# Mutating a minibinder against a Segatella lipid-binding hydrolase

Target, a lipid-binding hydrolase from Segatella (possibly one domain of it): MKKILYFLSFVFVALFTACSEGDDFDIDYTPIAPVGGEYRINVERGYDASKTDAEYWASNPTDAEFIFKTDGTGTTSGVLYAYLSNTTDYDKDKAWIRVGSTASKAAYAINAKISIDMSSYTFGGENVDDFIGNSATATDKVTVSGKCGHNTYTTVSGSVTDEISFTYSRSDQPGYHYRVTGFKSTGWAEDNK

Starting binder, 63 residues: MTELERRKKQIEKFLDELEKSAPKGTKRTMSEEEFLKRFRQHVISSPRVNNLALKLFKKRIQQ

Folding the sequences together gives this model.
Amino acid sequence: MKKILYFLSFVFVALFTACSEGDDFDIDYTPIAPVGGEYRINVERGYDASKTDAEYWASNPTDAEFIFKTDGTGTTSGVLYAYLSNTTDYDKDKAWIRVGSTASKAAYAINAKISIDMSSYTFGGENVDDFIGNSATATDKVTVSGKCGHNTYTTVSGSVTDEISFTYSRSDQPGYHYRVTGFKSTGWAEDNK
Amino acid sequence: MTELERRKKQIEKFLDELEKSAPKGTKRTMSEEEFLKRFRQHVISSPRVNNLALKLFKKRIQQ
């Protein structure tokens, strides 16, 4: 029994070692390649002007509303996406976080450059400029805090992809708190659910 | 190796990983727009490299 289990474990390790060390040439990866992309998201929204984002969401609020759900059944019909993107200059410690389309001016929309730590996949920023509606000039601020899980989500079709989880608040909506959870779109039409 | 050969190998590597992540079953559908979005997020590229990537994607994935 133990010899068979040890042999299978040994073979498994050897196969992974051979495969996982198989970069035979330089690849020009983007700085956030492991977790960057388009995420299909749930969006929760709640209100408490007496709390920070961290305080509000730690309170397990009963009055928060799913304004979007990944299956399209939020109080706003349809599916929403968030985007975690490289900066134009490929900064190693910055990324763009966007909720909604590039032109969106909806209440839930954000578009902000945030700090990202690629050793832990954590990201955020306090009172950073918000460029909603694809504006070249920021008019308001946003506070963002969150993280990615690399290869932590299994889709309904069995594909493995990334997760995202973050909170945000907008300076033009005092007391409103947003929480986002979601998974990275795989690009396969068969995973559109 | 030449820059073209290096870029071709990068694209083939990305396509290998893309196919490994594909849904199990007989039907696997991805548009050119979806492919390029993922490719550009993952690999530092240029318009010329993107066109090469599309060519190889069409041949290999869209059959």
């Amino acid at each position: 029994m133990k010899k068979i289990l040890y042999f299978l474990s040994f073979v498994f390790v050897a196969l992974f070692t051979a495969c996982s060390e198989g970069d035979d040439f330089d690849i020009d990866y983007t700085p956030i390649a492991p977790v960057g992309g388009e995420y299909r998201i749930n969006v929760e929204r709640g209100y408490d002007a007496s709390k920070t984002d961290a305080e509000y969401w730690a309170s397990n609020p009963t009055d928060a509303e799913f304004i979007f759900k990944t299956d399209g059944t939020g109080t706003t019909s349809g599916v929403l996406y968030a985007y975690l993107s490289n900066t134009t200059d490929y900064d190693k410690d910055k990324a763009w976080i966007r909720v909604g389309s590039t032109a969106s001016k909806a209440a839930y929309a954000i578009n902000a450059k945030i700090s990202i730590d690629m050793s832990s996949y954590t990201f955020g920023g306090e009172n950073v400029d918000d460029f909603i509606g694809n504006s070249a000039t920021a008019t308001d601020k946003v506070t963002v805090s969150g993280k990615c899980g690399h290869n932590t989500y299994t889709t309904v079709s069995g594909s493995v992809t990334d997760e995202i989880s973050f909170t945000y608040s907008r300076s033009d909506q005092p007391g409103y708190h947003y929480r986002v959870t979601g998974f990275k779109s795989t690009g396969w039409a068969e995973d559109n659910k | 190796m030449t820059e073209l050969e290096r870029r071709k190998k990068q694209i083939e590597k990305f396509l290998d990983e893309l196919e490994k992540s594909a849904p199990k079953g007989t039907k696997r559908t991805m548009s050119e727009e979806e492919f390029l979005k993922r490719f550009r997020q993952h690999v530092i590229s240029s318009p010329r490299v993107n066109n090469l990537a599309l060519k190889l994607f069409k041949k290999r994935i869209q059959q």

The site had two main parts. Along the target's loop from Asp24 to Ala33, binder Arg6 and Arg7 formed salt bridges with target Asp28, while binder His42 and Ile44 paired with the backbone. Around target Gly187 to Glu190, several binder residues, including Leu18, Pro23 and Met30, rested against target Trp188.

All structures and outcomes here were computed, not measured. Each mutant was made from the best design so far and compared with it.

## Glutamine 41 to arginine, isoleucine 44 to leucine

Mutating glutamine 41 to arginine and isoleucine 44 to leucine was computed to be unfavorable. In the binder's second helix, Gln41 had hydrogen-bonded to the backbone of target Gly36. Arg41 lost that bond, perhaps being too long for the spot, while Leu44 in the following loop kept isoleucine's partners. This mutant could not separate the two effects.

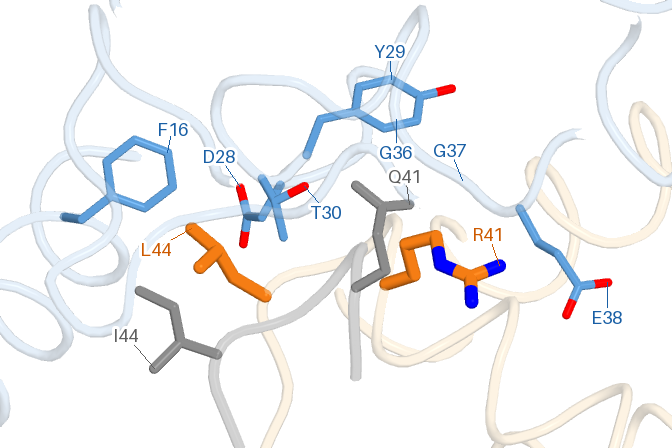
Glutamine 41 to arginine and isoleucine 44 to leucine near target Tyr29, Thr30 and Gly36, with old side chains gray, new ones orange and target residues blue. Dashes in these pictures mark polar contacts in a single prediction; the discussion ignores those that don't recur across predictions.

## Lysine 27 to phenylalanine, isoleucine 44 to threonine

The mutant combining lysine 27 to phenylalanine with isoleucine 44 to threonine came out far behind in the prediction. It could not be placed reliably on the target. Binder loop residue Lys27 had only grazed target Glu190, whereas Ile44 had lain against target Asp28, Tyr29, Thr30 and Tyr90. A smaller, polar threonine might fill that space poorly, though either mutation could have been responsible.

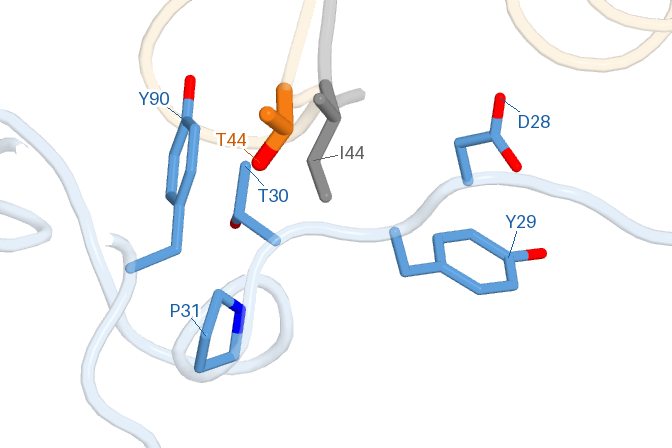
Isoleucine 44 to threonine, laid onto the earlier design's pose, near target Tyr29, Thr30 and Tyr90.

## Glutamate 34 to phenylalanine

Changing glutamate 34 to phenylalanine was predicted to diminish binding greatly, leaving no dependable pose. In the binder's second helix, Glu34 had touched target Gly187 and sat near the like charge of target Glu38. Removing that repulsion might have been expected to help, but a bulky ring possibly had no room against the glycine.

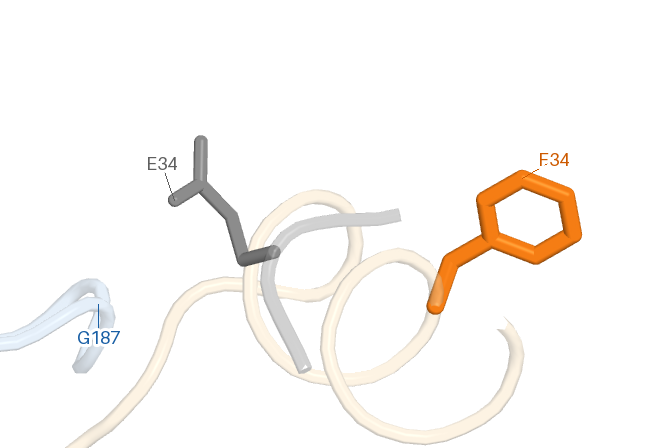
Glutamate 34 to phenylalanine, laid onto the earlier design's pose, beside target Gly187.

## Arginine 6 to tyrosine, arginine 7 to asparagine

Together, arginine 6 to tyrosine and arginine 7 to asparagine came out behind in the prediction. Both salt bridges from the binder's first helix to target Asp28 disappeared, and the pose shifted. Tyr6 settled against target Phe25 and Asp26, while Asn7 found no lasting partner. Neutral side chains seemed a poor trade beside so acidic a loop.

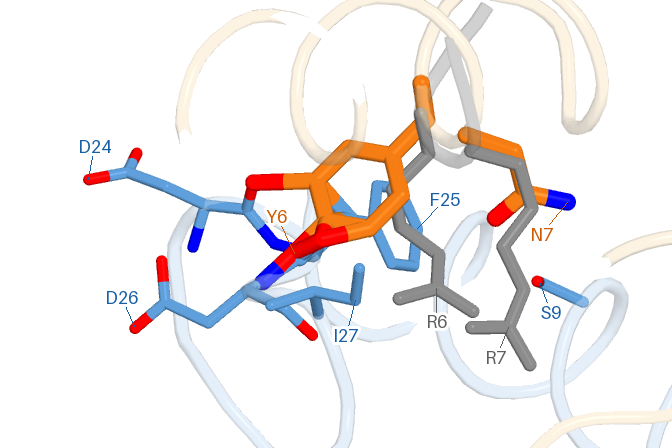
Arginine 6 to tyrosine and arginine 7 to asparagine near target Asp24, Phe25 and Asp26, with the old binder laid onto the new pose.

## Glutamine 10 to arginine

The prediction was unfavorable for glutamine 10 to arginine. From the binder's first helix, Gln10 had hydrogen-bonded to target Asp28 and the Asp26 backbone, and touched target Ile27. Arg10 merely leaned on Asp28, and binder Arg6 and Arg7 lost their salt bridges. Extra positive charge apparently could not replace a well-placed amide.

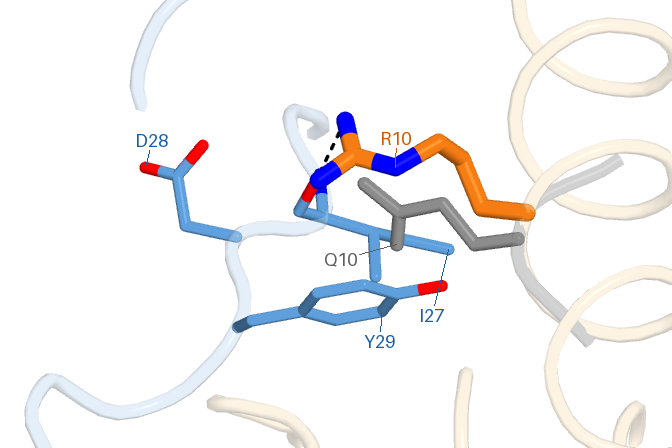
Glutamine 10 to arginine near target Ile27, Asp28 and Tyr29, with the old binder laid onto the new pose.

## Isoleucine 44 to leucine

On its own, isoleucine 44 to leucine was predicted to diminish binding. Leu44 kept the same neighbors and the backbone bond to target Asp28, but binder Gln41 lost its bond to target Gly36, and binder Arg38 left target Ser185. Moving the side chain's branch point may have nudged the adjoining helix. The earlier double mutant's setback therefore need not have come from Arg41.

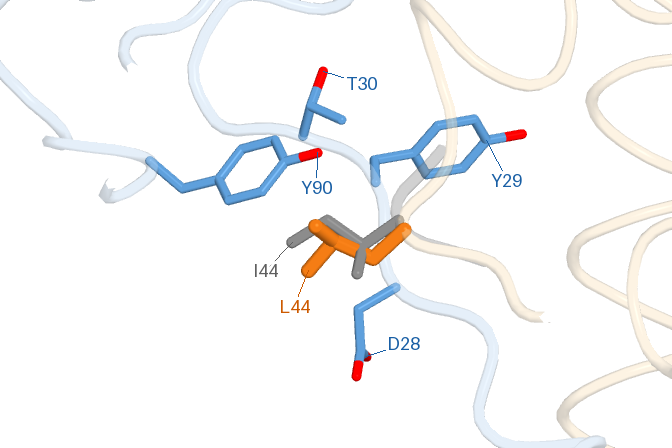
Isoleucine 44 to leucine among target Asp28, Tyr29, Thr30 and Tyr90, with the old binder laid onto the new pose.

## Isoleucine 44 to histidine

Replacing isoleucine 44 with histidine was computed to be strongly unfavorable. His44 gained a hydrogen bond to the backbone of target Tyr29 but stopped packing against that residue, and binder Arg6 lost its salt bridge. New hydrogen bonds elsewhere did not compensate. A polar ring probably suited this partly aromatic niche less well than a hydrocarbon.

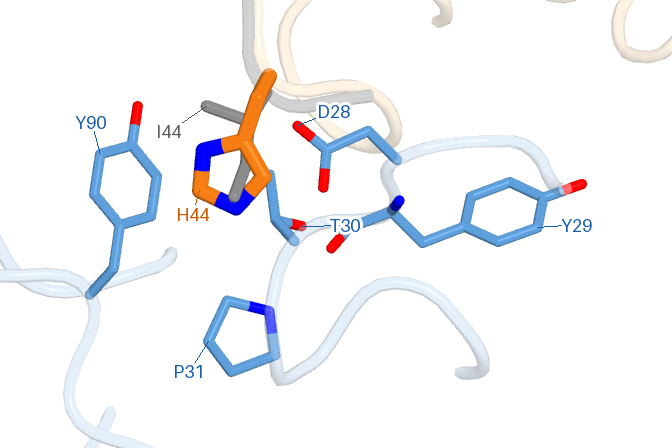
Isoleucine 44 to histidine near target Asp28, Tyr29, Thr30 and Tyr90.

## Lysine 9 to glutamate, isoleucine 44 to leucine

Pairing lysine 9 to glutamate with isoleucine 44 to leucine put the mutant far behind in the prediction. Leu44 again kept its contacts, but Glu9, in the binder's first helix, lost lysine's contact with target Phe25. The setback exceeded that of Leu44 alone, suggesting that a negative charge was unwelcome beside the target's aspartates.

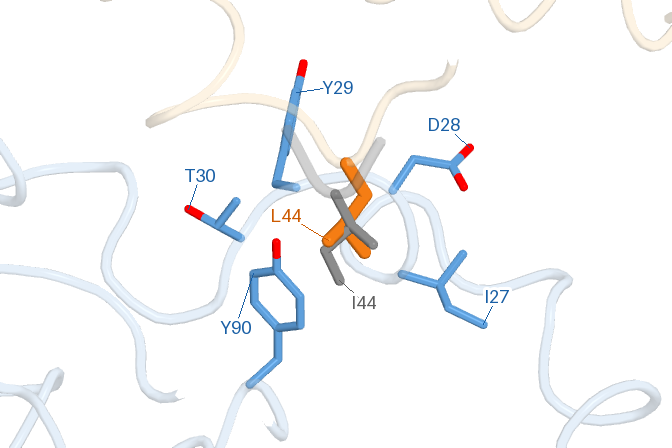
Isoleucine 44 to leucine near target Ile27, Tyr29, Thr30 and Tyr90.

## Isoleucine 44 to phenylalanine

Isoleucine 44 to phenylalanine was computed to be unfavorable. The ring kept isoleucine's partners and also reached target Pro31, yet binder Gln41 and Arg38 lost the same contacts as with leucine alone. Taken together, the substitutions suggested that this position depended on isoleucine's shape as well as its hydrophobicity.

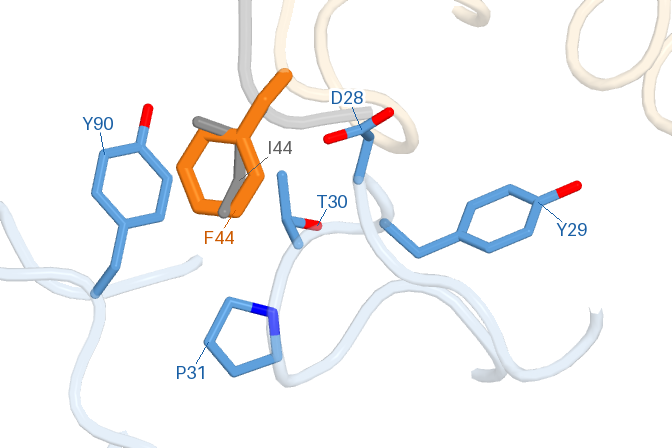
Isoleucine 44 to phenylalanine near target Tyr29, Pro31 and Tyr90.

## Alanine 22 to leucine, threonine 29 to leucine

Two binder loop mutations, alanine 22 to leucine and threonine 29 to leucine, were jointly predicted to diminish binding. Leu29 kept the backbone pairing with target Ala189 but lost threonine's hydrogen bonds to target Glu190. Leu22 still touched target Trp188, while binder Pro23 came away from it. Either the missing hydroxyl or crowding at the tryptophan could have been the cause.

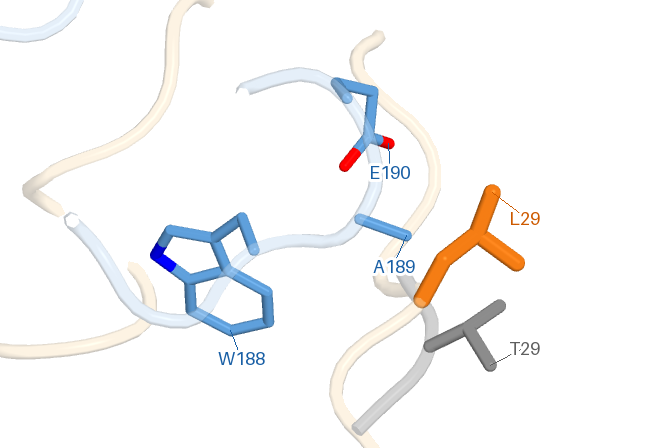
Threonine 29 to leucine beside target Trp188, Ala189 and Glu190.

## Lysine 9 to glutamate, alanine 22 to leucine

With lysine 9 to glutamate and alanine 22 to leucine, the design came out behind in the prediction. Glu9 again lost target Phe25, and Leu22 retained alanine's contact with target Trp188 without adding a partner. The pose shifted, and binder Arg38 left target Ser185 and Gly187. Charge repulsion and added bulk were both plausible causes. The starting binder remained the best design so far.

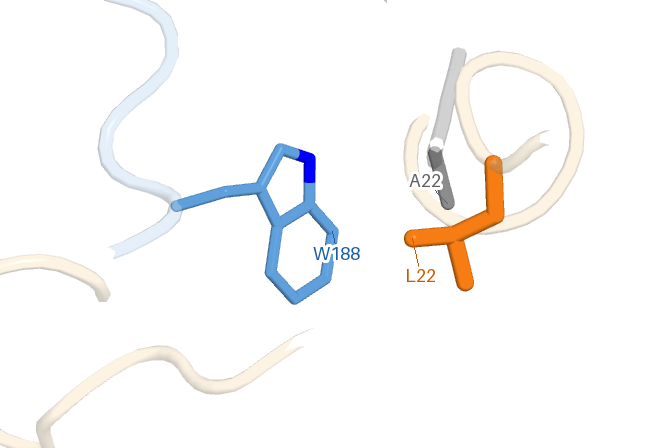
Alanine 22 to leucine beside target Trp188, with the old binder laid onto the new pose.

## Serine 21 to glutamine

Mutating serine 21 to glutamine was predicted to boost binding. At the end of the binder's first helix, Ser21 had bonded to target Ser159 through its backbone. Gln21 kept that bond, added one to the backbone of target Val160 and touched target Thr186, while binder Leu18 gained a backbone bond to target Trp188. The longer polar side chain apparently reached partners that serine could not. This became the best design so far.

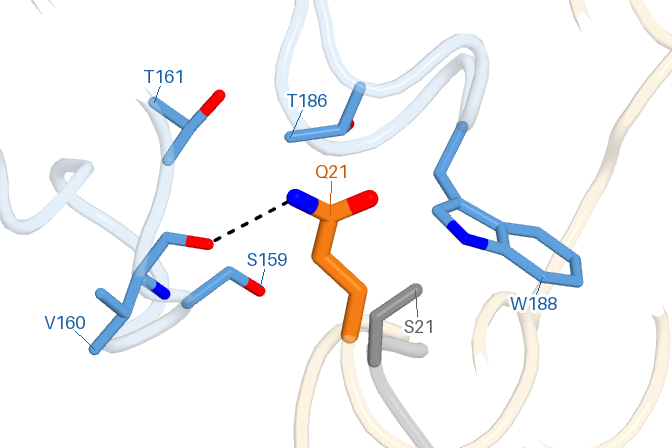
Serine 21 to glutamine near target Ser159, Val160, Thr186 and Trp188.

## Threonine 26 to arginine, histidine 42 to glutamine

The combination of threonine 26 to arginine and histidine 42 to glutamine was computed to be unfavorable. Binder loop position 26 had no stable target contact before or after. In the second helix, Gln42 traded histidine's contact with target Tyr29 for a hydrogen bond to the backbone of target Ala33. Binder Gln21 also rearranged its bonds. The contacts did not clearly explain the result, and neither mutation was carried forward.

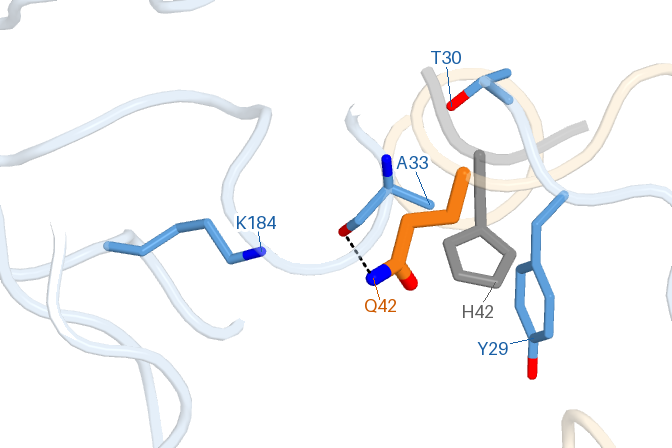
Histidine 42 to glutamine near target Tyr29, Thr30 and Ala33.

## Lysine 9 to leucine, histidine 42 to glutamine

Lysine 9 to leucine together with histidine 42 to glutamine came out ahead in the prediction. Leu9 kept the contact with target Phe25, a natural partner for a hydrophobic side chain, and Gln42 again bonded to target Ala33. As the pose shifted, binder Arg28 gained hydrogen bonds to target Ser157 and Ser159, while binder Gln21 lost those to Ser159 and Val160. Neither mutation was tested alone, so the credit remained shared. Both joined Gln21 in the best design so far.

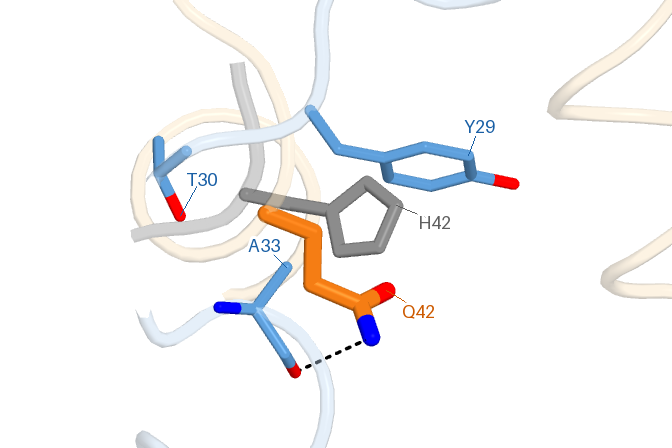
Histidine 42 to glutamine beside target Tyr29, Thr30 and Ala33.

## Threonine 29 to lysine, glutamine 42 to asparagine

Binding was predicted to diminish with threonine 29 to lysine and glutamine 42 to asparagine. Lys29 lost the hydrogen bonds to target Ala189 and Glu190, despite a charge that might have suited the glutamate, and only brushed target Trp188. The shorter Asn42 no longer bonded to target Ala33, and the pose moved. Either loss could have mattered, and both mutations were dropped.

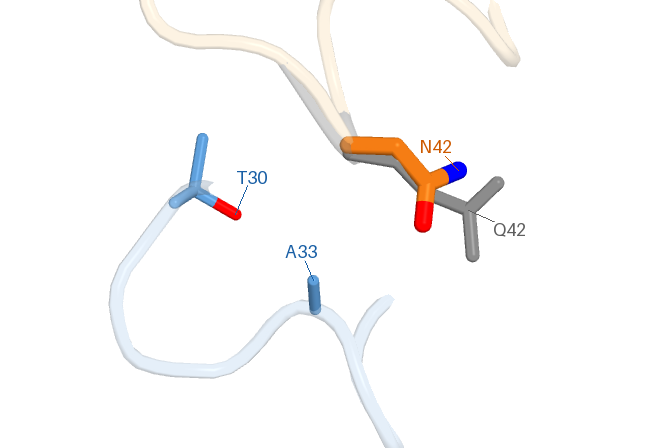
Glutamine 42 to asparagine beside target Thr30 and Ala33.

## Arginine 28 to isoleucine

Changing arginine 28 to isoleucine was computed to be favorable. In the binder's loop, Arg28 had hydrogen-bonded to target Ser157 and Ser159 and lain against target Trp188 and Glu190. Ile28 made only glancing contact with Trp188, but binder Ala22 and Pro23 now packed against that ring. Removing the long, charged side chain may have let the loop settle, although similar packing had appeared in the preceding mutant. Ile28 was kept in the new best design so far.

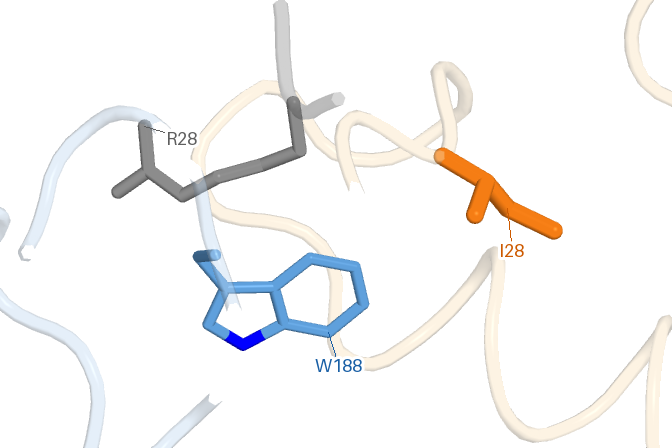
Arginine 28 to isoleucine beside target Trp188, with the old binder laid onto the new pose.

## Methionine 30 to asparagine

Methionine 30 to asparagine was predicted to diminish binding sharply, and no trustworthy pose emerged. Binder loop residue Met30 had covered target Gly187 and Trp188. A short, polar amide probably could not replace its flexible hydrophobic chain on that surface.

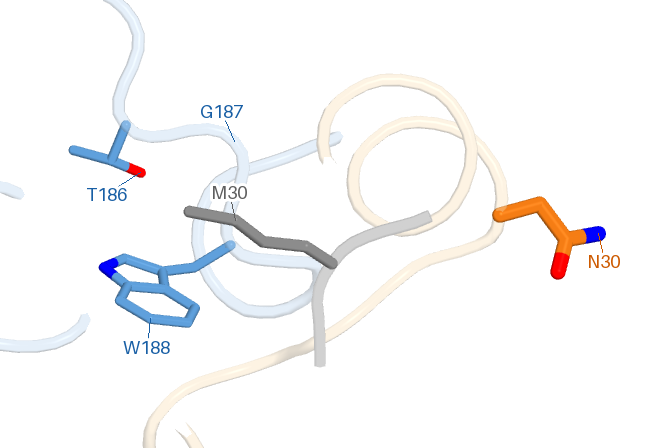
Methionine 30 to asparagine, laid onto the earlier design's pose, near target Thr186, Gly187 and Trp188.

## The final design

The overall best design carried lysine 9 to leucine, serine 21 to glutamine, arginine 28 to isoleucine and histidine 42 to glutamine. It came out far ahead of the start in the prediction, with a confidently modelled interface.

Final binder: MTELERRKLQIEKFLDELEKQAPKGTKITMSEEEFLKRFRQQVISSPRVNNLALKLFKKRIQQ

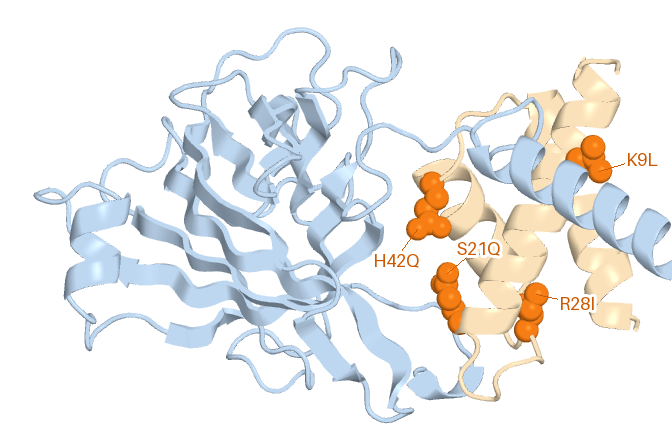
The final complex, with the target pale blue, the binder pale orange and side chains that differ from the start as orange spheres.

## What this target wants from a binder

Along the target's acidic loop, the predictions favored binder Arg6 and Arg7 for salt bridges to Asp28, and a neutral amide, Gln10, for hydrogen bonds. Binder position 44 did best as isoleucine, against target Tyr29 and Tyr90. Leucine at binder position 9 and glutamine at 42 were favored as a pair. Binder Gln41 supplied hydrogen bonds to the target's backbone, and Lys37 a salt bridge to target Glu38.

Around target Trp188, the predictions favored hydrophobic cover from binder Leu18, Ala22, Pro23 and Met30, with Thr29 bonding to target Ala189 and Glu190. Isoleucine was preferred to arginine at binder position 28. Glutamine at 21 helped when introduced, although its contacts did not persist in the final model.

The clearest things to avoid in the binder were asparagine at 30, phenylalanine at 34, arginine at 10 and the replacements tried at 44. Glutamate at 9, leucine at 22 and the loss of Thr29 also looked unfavorable, but were seen only alongside other mutations.